Target, a DUF309 domain-containing protein from a Marinimicrobia bacterium: MTKEEKLFNKGIIAFNNRQFYDAHEFWEDLWLNYKLEDAKFVQGLIQLAVSYFHFFNKNLNGARSMMKKCLTKFEPYQRVRGVDVISLKTQIIRVQNYFNEIEDTSIIEDSYIIILKVIHE

Starting nanobody: QVQLVESGGGLVQAGGSLRLSCTASGRSFSDYAMAWFRQAPGKERDRVSAIGNILGYTWYHDSVKGRFTISRDNAKNTVYLQMNSLKPEDTAVYYCAAIEVDDSGDGGRKYYWGQGTQVTVSS

In silico complex, binder last:
Amino acid sequence: MTKEEKLFNKGIIAFNNRQFYDAHEFWEDLWLNYKLEDAKFVQGLIQLAVSYFHFFNKNLNGARSMMKKCLTKFEPYQRVRGVDVISLKTQIIRVQNYFNEIEDTSIIEDSYIIILKVIHE
Amino acid sequence: QVQLVESGGGLVQAGGSLRLSCTASGRSFSDYAMAWFRQAPGKERDRVSAIGNILGYTWYHDSVKGRFTISRDNAKNTVYLQMNSLKPEDTAVYYCAAIEVDDSGDGGRKYYWGQGTQVTVSS
Repeated sequence: MTKEEKLFNKGIIAFNNRQFYDAHEFWEDLWLNYKLEDAKFVQGLIQLAVSYFHFFNKNLNGARSMMKKCLTKFEPYQRVRGVDVISLKTQIIRVQNYFNEIEDTSIIEDSYIIILKVIHE
Repeated sequence: QVQLVESGGGLVQAGGSLRLSCTASGRSFSDYAMAWFRQAPGKERDRVSAIGNILGYTWYHDSVKGRFTISRDNAKNTVYLQMNSLKPEDTAVYYCAAIEVDDSGDGGRKYYWGQGTQVTVSS
């Protein structure tokens, strides 16, 4: 497994364990230091993690801003690195609508916290 | 488009310090990740340090960790490289880079480069 693949996977594991700051660091390292054919997708992942980081740090405006930005980054993709981006975009729209409807960050149902599924053929 | 101008290079004795600055002109400095690269004569351009634009992630090449510090001031459109405990091996032309997502559809990144500033460390 290459260093690039290890960084991507560490970000997925951290994200799915709700370690959103750590996920963002693994994916920033990937984005800044490796040649990528999918840099826009990786930046979308960074923004998704940072959206939740802001949410759980009581920054609803930051959470809203990053959720909107990450959706834009994912627009040209259907499937990348074993991630079903079509499904991911649908989930992001649902979370975006929720973030825009609430007034504060005090409660969130687990169904609004995305789990990234990586499936290789 | 962004234009980058480096400054602060010069001649310094080993063990000394220098602070490099890189000032950006053009659009939206806060939308760029920023990096410093260096190139010694006859060698490839190497990554030295980088700083993200989202949460301020910083990265350092192992050869400079603990000696160099990258920082940015978005209000001044400027990125800095504080270089302490300089060694003759640090002698190079130092280049500032701004990095953005390339929207061309290949999913890459686009680099914008400064003209470079010479750093010479004498023993």

The site is mostly helical, with a loop running from target Tyr34 to Asp38. The nanobody's CDR2 lies against target Leu32 and a patch that includes Tyr21, Val50 and Phe53, while CDR3 surrounds target Trp31 and reaches Lys40. Numbering is sequential along each chain, not an antibody scheme. All structures and outcomes here are computed from modelled interfaces rather than measured.

## Trial 1: position 103

D103E outperforms the starting design in silico and becomes the running best. This CDR3 residue forms a salt bridge with target Lys40 both before and after. The longer glutamate may reach the lysine more comfortably, though the contacts alone do not explain the gain.

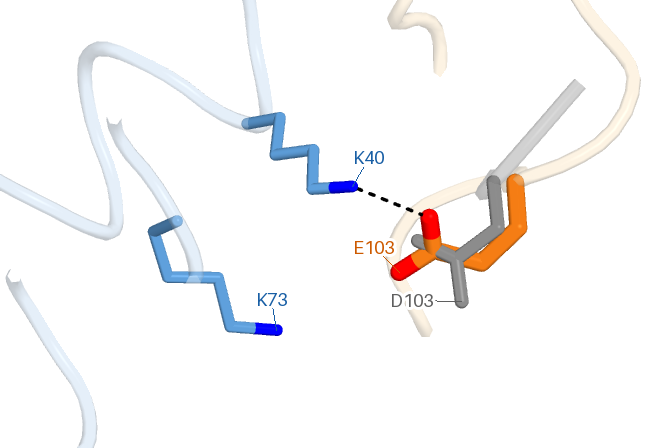
D103E beside target Lys40 and Lys73, with the old side chain gray, the new one orange and target residues blue. Only one of the repeated predictions is pictured each time, with dashes for its possible hydrogen bonds; only those that persist from model to model count as bonds in the text.

## Trial 2: positions 57 and 109

Y57F/R109T also outperforms the running best in silico, and both substitutions are carried forward. In CDR2, Phe57 sits against target Glu25, Glu28, Asp29 and Leu32 as the tyrosine did, so the hydroxyl seems dispensable.

In CDR3, Arg109 hydrogen-bonded to the backbone of target Trp31, Leu32 and Tyr34. Thr109 bonds to the backbone of Tyr34 and Leu36, rests against Lys35 and pairs its own main chain with Leu36. A short polar side chain may let the two loops lie closer, but neither substitution is tested alone.

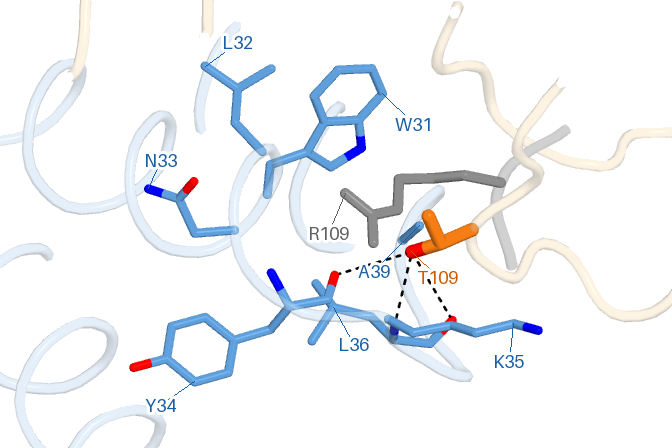
R109T with target Trp31 through Leu36 and Ala39.

## Trial 3: positions 101 and 111

V101A/Y111M underperforms by a wide margin in silico. Binder Val101 was nestled among target Trp31, Ala39, Lys40 and Gln43, whereas alanine only grazes Trp31 and Gln43. Met111 loses the tyrosine's contact with target Lys35, and binder Gly107 and Thr109 give up backbone hydrogen bonds to Lys40 and Tyr34, respectively. Thinner packing probably loosens CDR3.

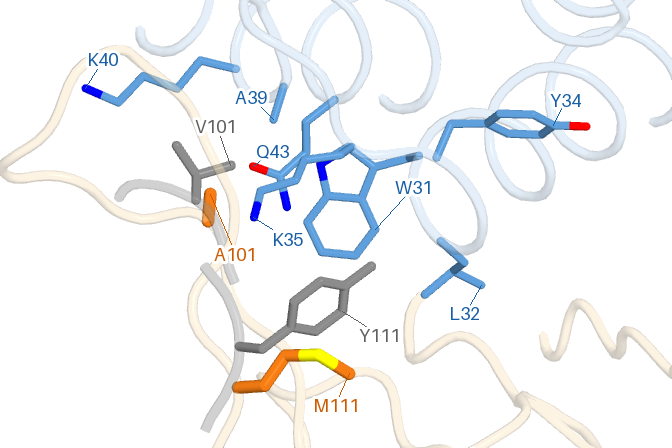
V101A/Y111M near target Trp31, Lys35, Lys40 and Gln43.

## Trial 4: positions 101, 107 and 109

With V101W/G107N/T109S, the design falls far below the running best in silico. No reliable pose emerges, so only the old contacts offer clues. Tryptophan may be too large for the valine's niche beside target Trp31. Asparagine adds a side chain where Gly107 meets the backbone of target Ala39 and Lys40, and serine removes a methyl group near target Lys35.

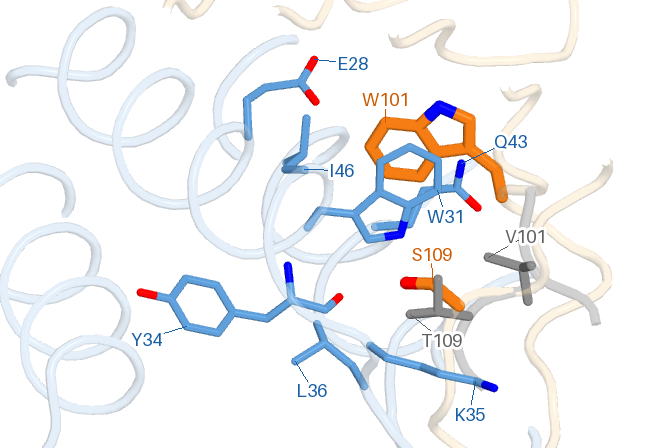
V101W and T109S overlaid on the earlier pose, near target Trp31, Lys35 and Gln43.

## Trial 5: positions 57, 107 and 111

F57M/G107D/Y111I heavily underperforms in silico, and its placement on the target is uncertain. The binder gives up aromatic rings that lay against target Leu32 and Lys35. Aspartate at 107 also restricts the backbone and brings a negative charge near target Glu37 and Asp38. Any of these could be responsible.

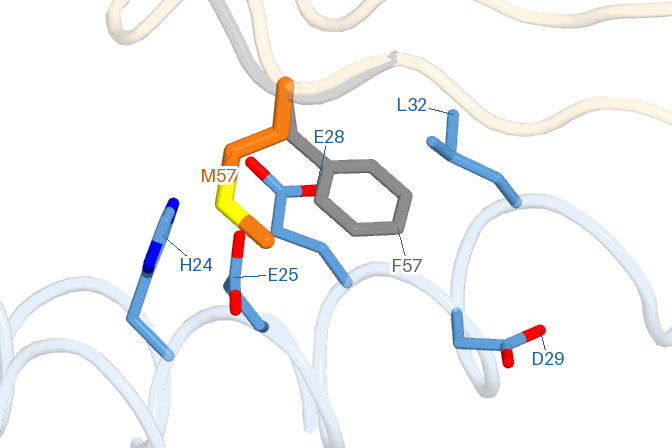
F57M overlaid on the earlier pose, near target Glu25, Glu28, Asp29 and Leu32.

## Trial 6: positions 55, 101 and 109

In silico, L55N/V101R/T109Q trails the running best by a long way. Asn55 puts a polar amide against target Val50 and Phe53 and loses Tyr21. Arg101 gains a salt bridge with target Glu28 but leaves Ala39, Lys40 and Gln43. Gln109 still hydrogen-bonds to the target backbone, without the main-chain pairing to Leu36. Binder Ala33 and Ala50 also lose contact, suggesting that the new salt bridge cannot offset a poorer overall fit.

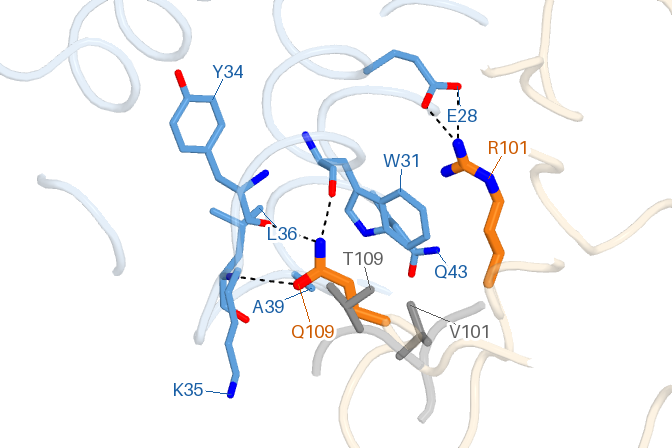
V101R and T109Q near target Glu28, Trp31 and Leu36, with the old binder overlaid on the new pose.

## Trial 7: positions 101 and 111

V101I/Y111D substantially underperforms in silico. Ile101 keeps the valine's neighbours, but Asp111 scarcely reaches target Lys35 despite its complementary charge. Binder Thr109 loses its hold on target Tyr34 and Lys35, and Glu103 loses a salt bridge that the running best makes with target Lys73. The lysine at 35 may be better served by a ring along its aliphatic stem than by a short acid.

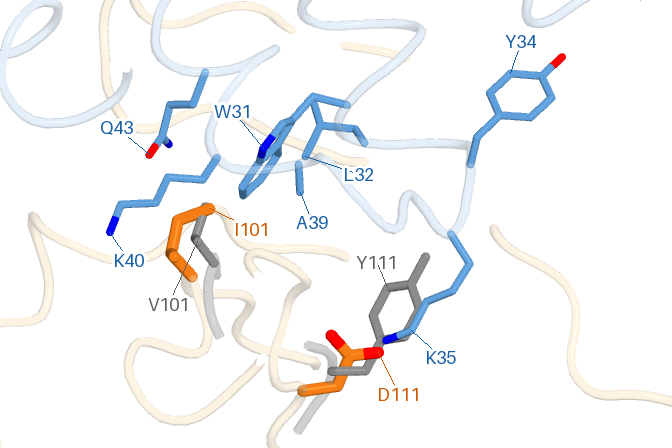
V101I/Y111D near target Trp31, Lys35 and Lys40.

## Trial 8: positions 58 and 111

T58P/Y111I leaves the design far behind in silico, without a dependable pose. Binder Thr58 has no consistent target contact, but proline could distort the strand between the contacting Phe57 and Trp59. Ile111 removes the ring beside target Lys35, so either substitution could be the cause.

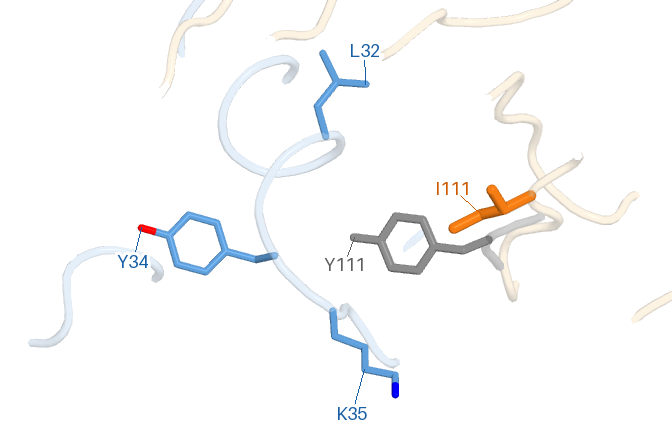
Y111I near target Leu32, Tyr34 and Lys35.

## Trial 9: positions 101, 106 and 107

V101A/D106Y/G107P underperforms severely in silico, and the complex cannot be modelled with confidence. Alanine shrinks the side chain beside target Trp31, while tyrosine adds bulk where Asp106 only brushed target Glu37 and Tyr77. Proline lacks an amide hydrogen and is rigid, which plausibly disrupts the main-chain bonds from position 107 to target Ala39 and Lys40.

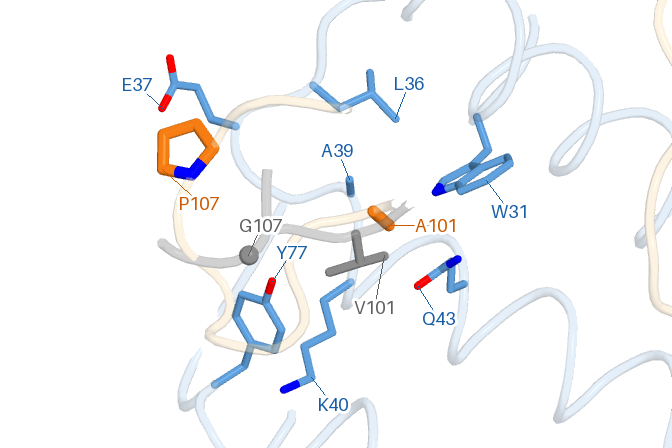
V101A and G107P near target Trp31, Ala39 and Lys40.

## Trial 10: positions 52 and 100

The in silico result for G52R/E100P is far below the running best, again with no settled pose. Binder Gly52 lies just within reach of target Glu28 and Leu32, and Glu100 just within reach of Trp31. Arginine may find no room despite the nearby acid, and proline may bend CDR3 between the contacting Ile99 and Val101.

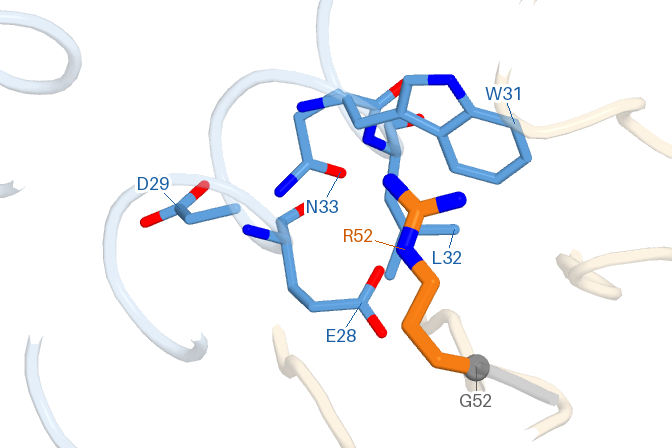
G52R overlaid on the earlier pose, near target Glu28, Asp29 and Leu32.

## Trial 11: position 101

V101I alone underperforms in silico. Isoleucine touches the same target residues as valine, but the Glu103 salt bridge to target Lys73 and the Thr109 bond to target Tyr34 disappear. The extra carbon may nudge CDR3 out of place. The drop is smaller than in trial 7, which implicates Y111D in the additional loss there.

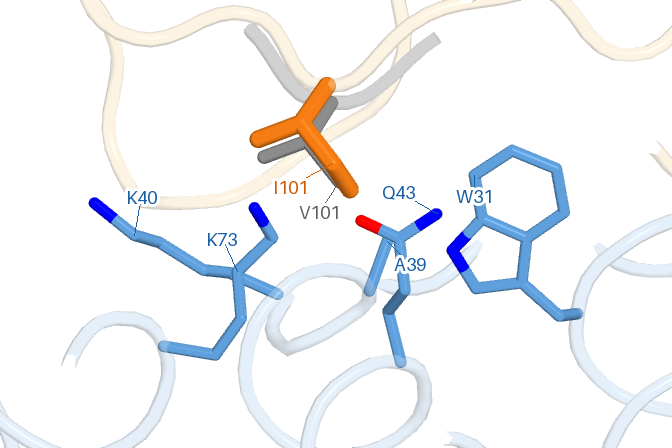
V101I among target Trp31, Ala39, Lys40, Gln43 and Lys73.

## Trial 12: positions 99 and 109

I99Y/T109V sharply underperforms in silico and yields no trustworthy pose. Tyrosine may crowd target Trp31, which Ile99 rested against. Valine matches threonine's shape but lacks a hydroxyl to offer the backbone of the target's Tyr34–Leu36 stretch. The two effects cannot be separated.

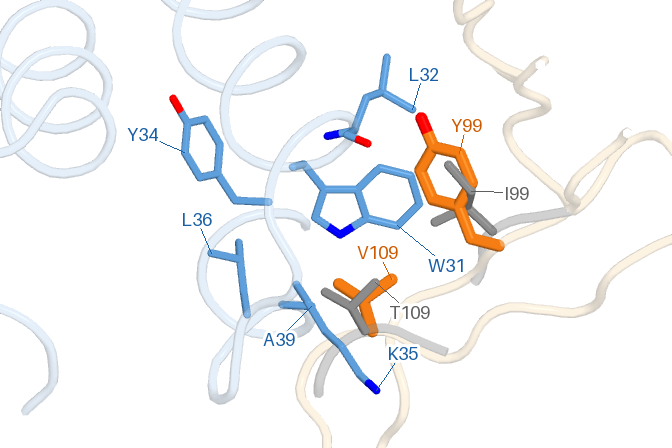
I99Y/T109V overlaid on the earlier pose, near target Trp31, Tyr34 and Leu36.

## Trial 13: positions 33, 100 and 101

A33G/E100T/V101I outperforms the running best in silico and replaces it. In CDR1, Gly33 only skims target Trp31 and Leu32, where alanine pressed against Trp31. Thr100 stays at the fringe of Trp31. Ile101 keeps the valine's contacts and adds target Lys73, although Glu103 loses its salt bridge to that lysine.

Since V101I alone was unfavorable, the gain appears to depend on one or both accompanying substitutions. Perhaps glycine makes room around target Trp31, or threonine helps by removing a charge near an acidic surface.

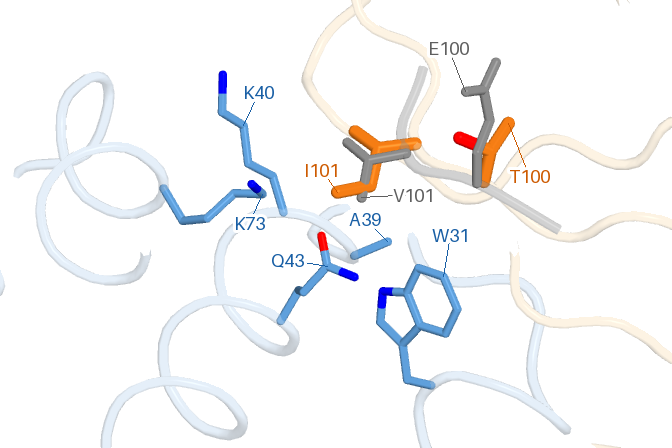
E100T and V101I near target Trp31, Lys40, Gln43 and Lys73.

## Trial 14: positions 53 and 55

N53D/L55R falls well short of the new running best in silico, a large drop that leaves the pose unresolved. Arginine brings charge to where Leu55 fitted against target Tyr21, His24, Val50 and Phe53. Asp53, replacing a marginal contact with target Glu28 and Gln43, could also be repelled by that glutamate.

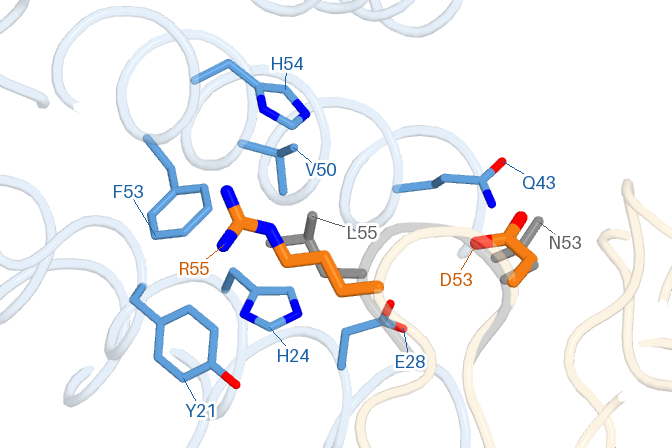
N53D/L55R overlaid on the earlier pose, near target Tyr21, Glu28, Val50 and Phe53.

## Trial 15: position 109

T109P greatly underperforms in silico, with no credible pose. Proline removes both the hydroxyl and the amide hydrogen of the residue that bonded to target Tyr34 and Leu36, and it constrains the loop. As a lone substitution, it shows how sensitive this position is.

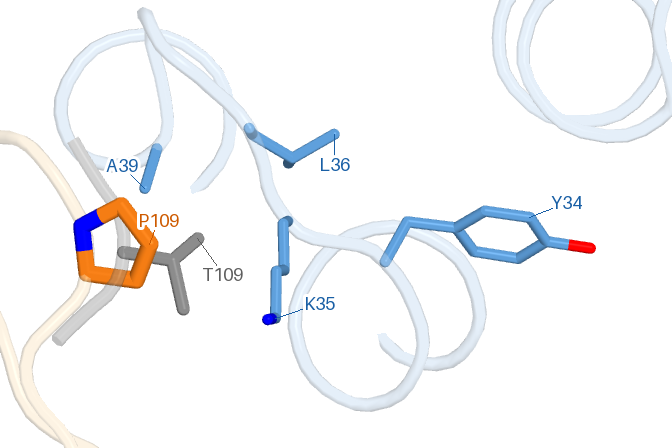
T109P near target Tyr34, Lys35, Leu36 and Ala39.

## What the target wants

The best design overall comes from trial 13 and carries A33G/Y57F/E100T/V101I/D103E/R109T. It far outperforms the start in silico, with a confidently predicted interface.

Final sequence: QVQLVESGGGLVQAGGSLRLSCTASGRSFSDYGMAWFRQAPGKERDRVSAIGNILGFTWYHDSVKGRFTISRDNAKNTVYLQMNSLKPEDTAVYYCAAITIDESGDGGTKYYWGQGTQVTVSS

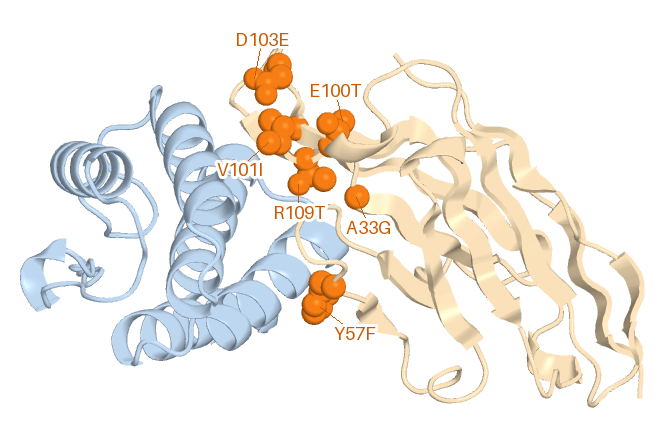
The final complex, with the target pale blue, the binder pale orange and side chains that differ from the start as orange spheres.

The predictions favor moderate-sized hydrophobic residues around target Trp31: Ile99 and either valine or isoleucine at binder position 101, with isoleucine preferred only alongside Gly33 and Thr100. Along target residues 34 to 40, they favor main-chain pairing through Gly107 and Thr109, Tyr111 against Lys35, and Glu103 reaching Lys40.

In CDR2, the favored designs keep Ile54 and Leu55 on the hydrophobic patch around target Val50, and an aromatic ring at 57 over Leu32. Trp59 covers target Asn33, while framework Arg47 bonds to the backbone of target Leu32 and Asn33, though neither binder residue is varied.

The predictions argue against proline at 109 and, less directly, prolines elsewhere in these loops, polar residues at 55, replacing Gly52, Gly107 or Tyr111, and much smaller or larger side chains at 101. Most of these warnings come from combined substitutions, so each individual effect remains uncertain.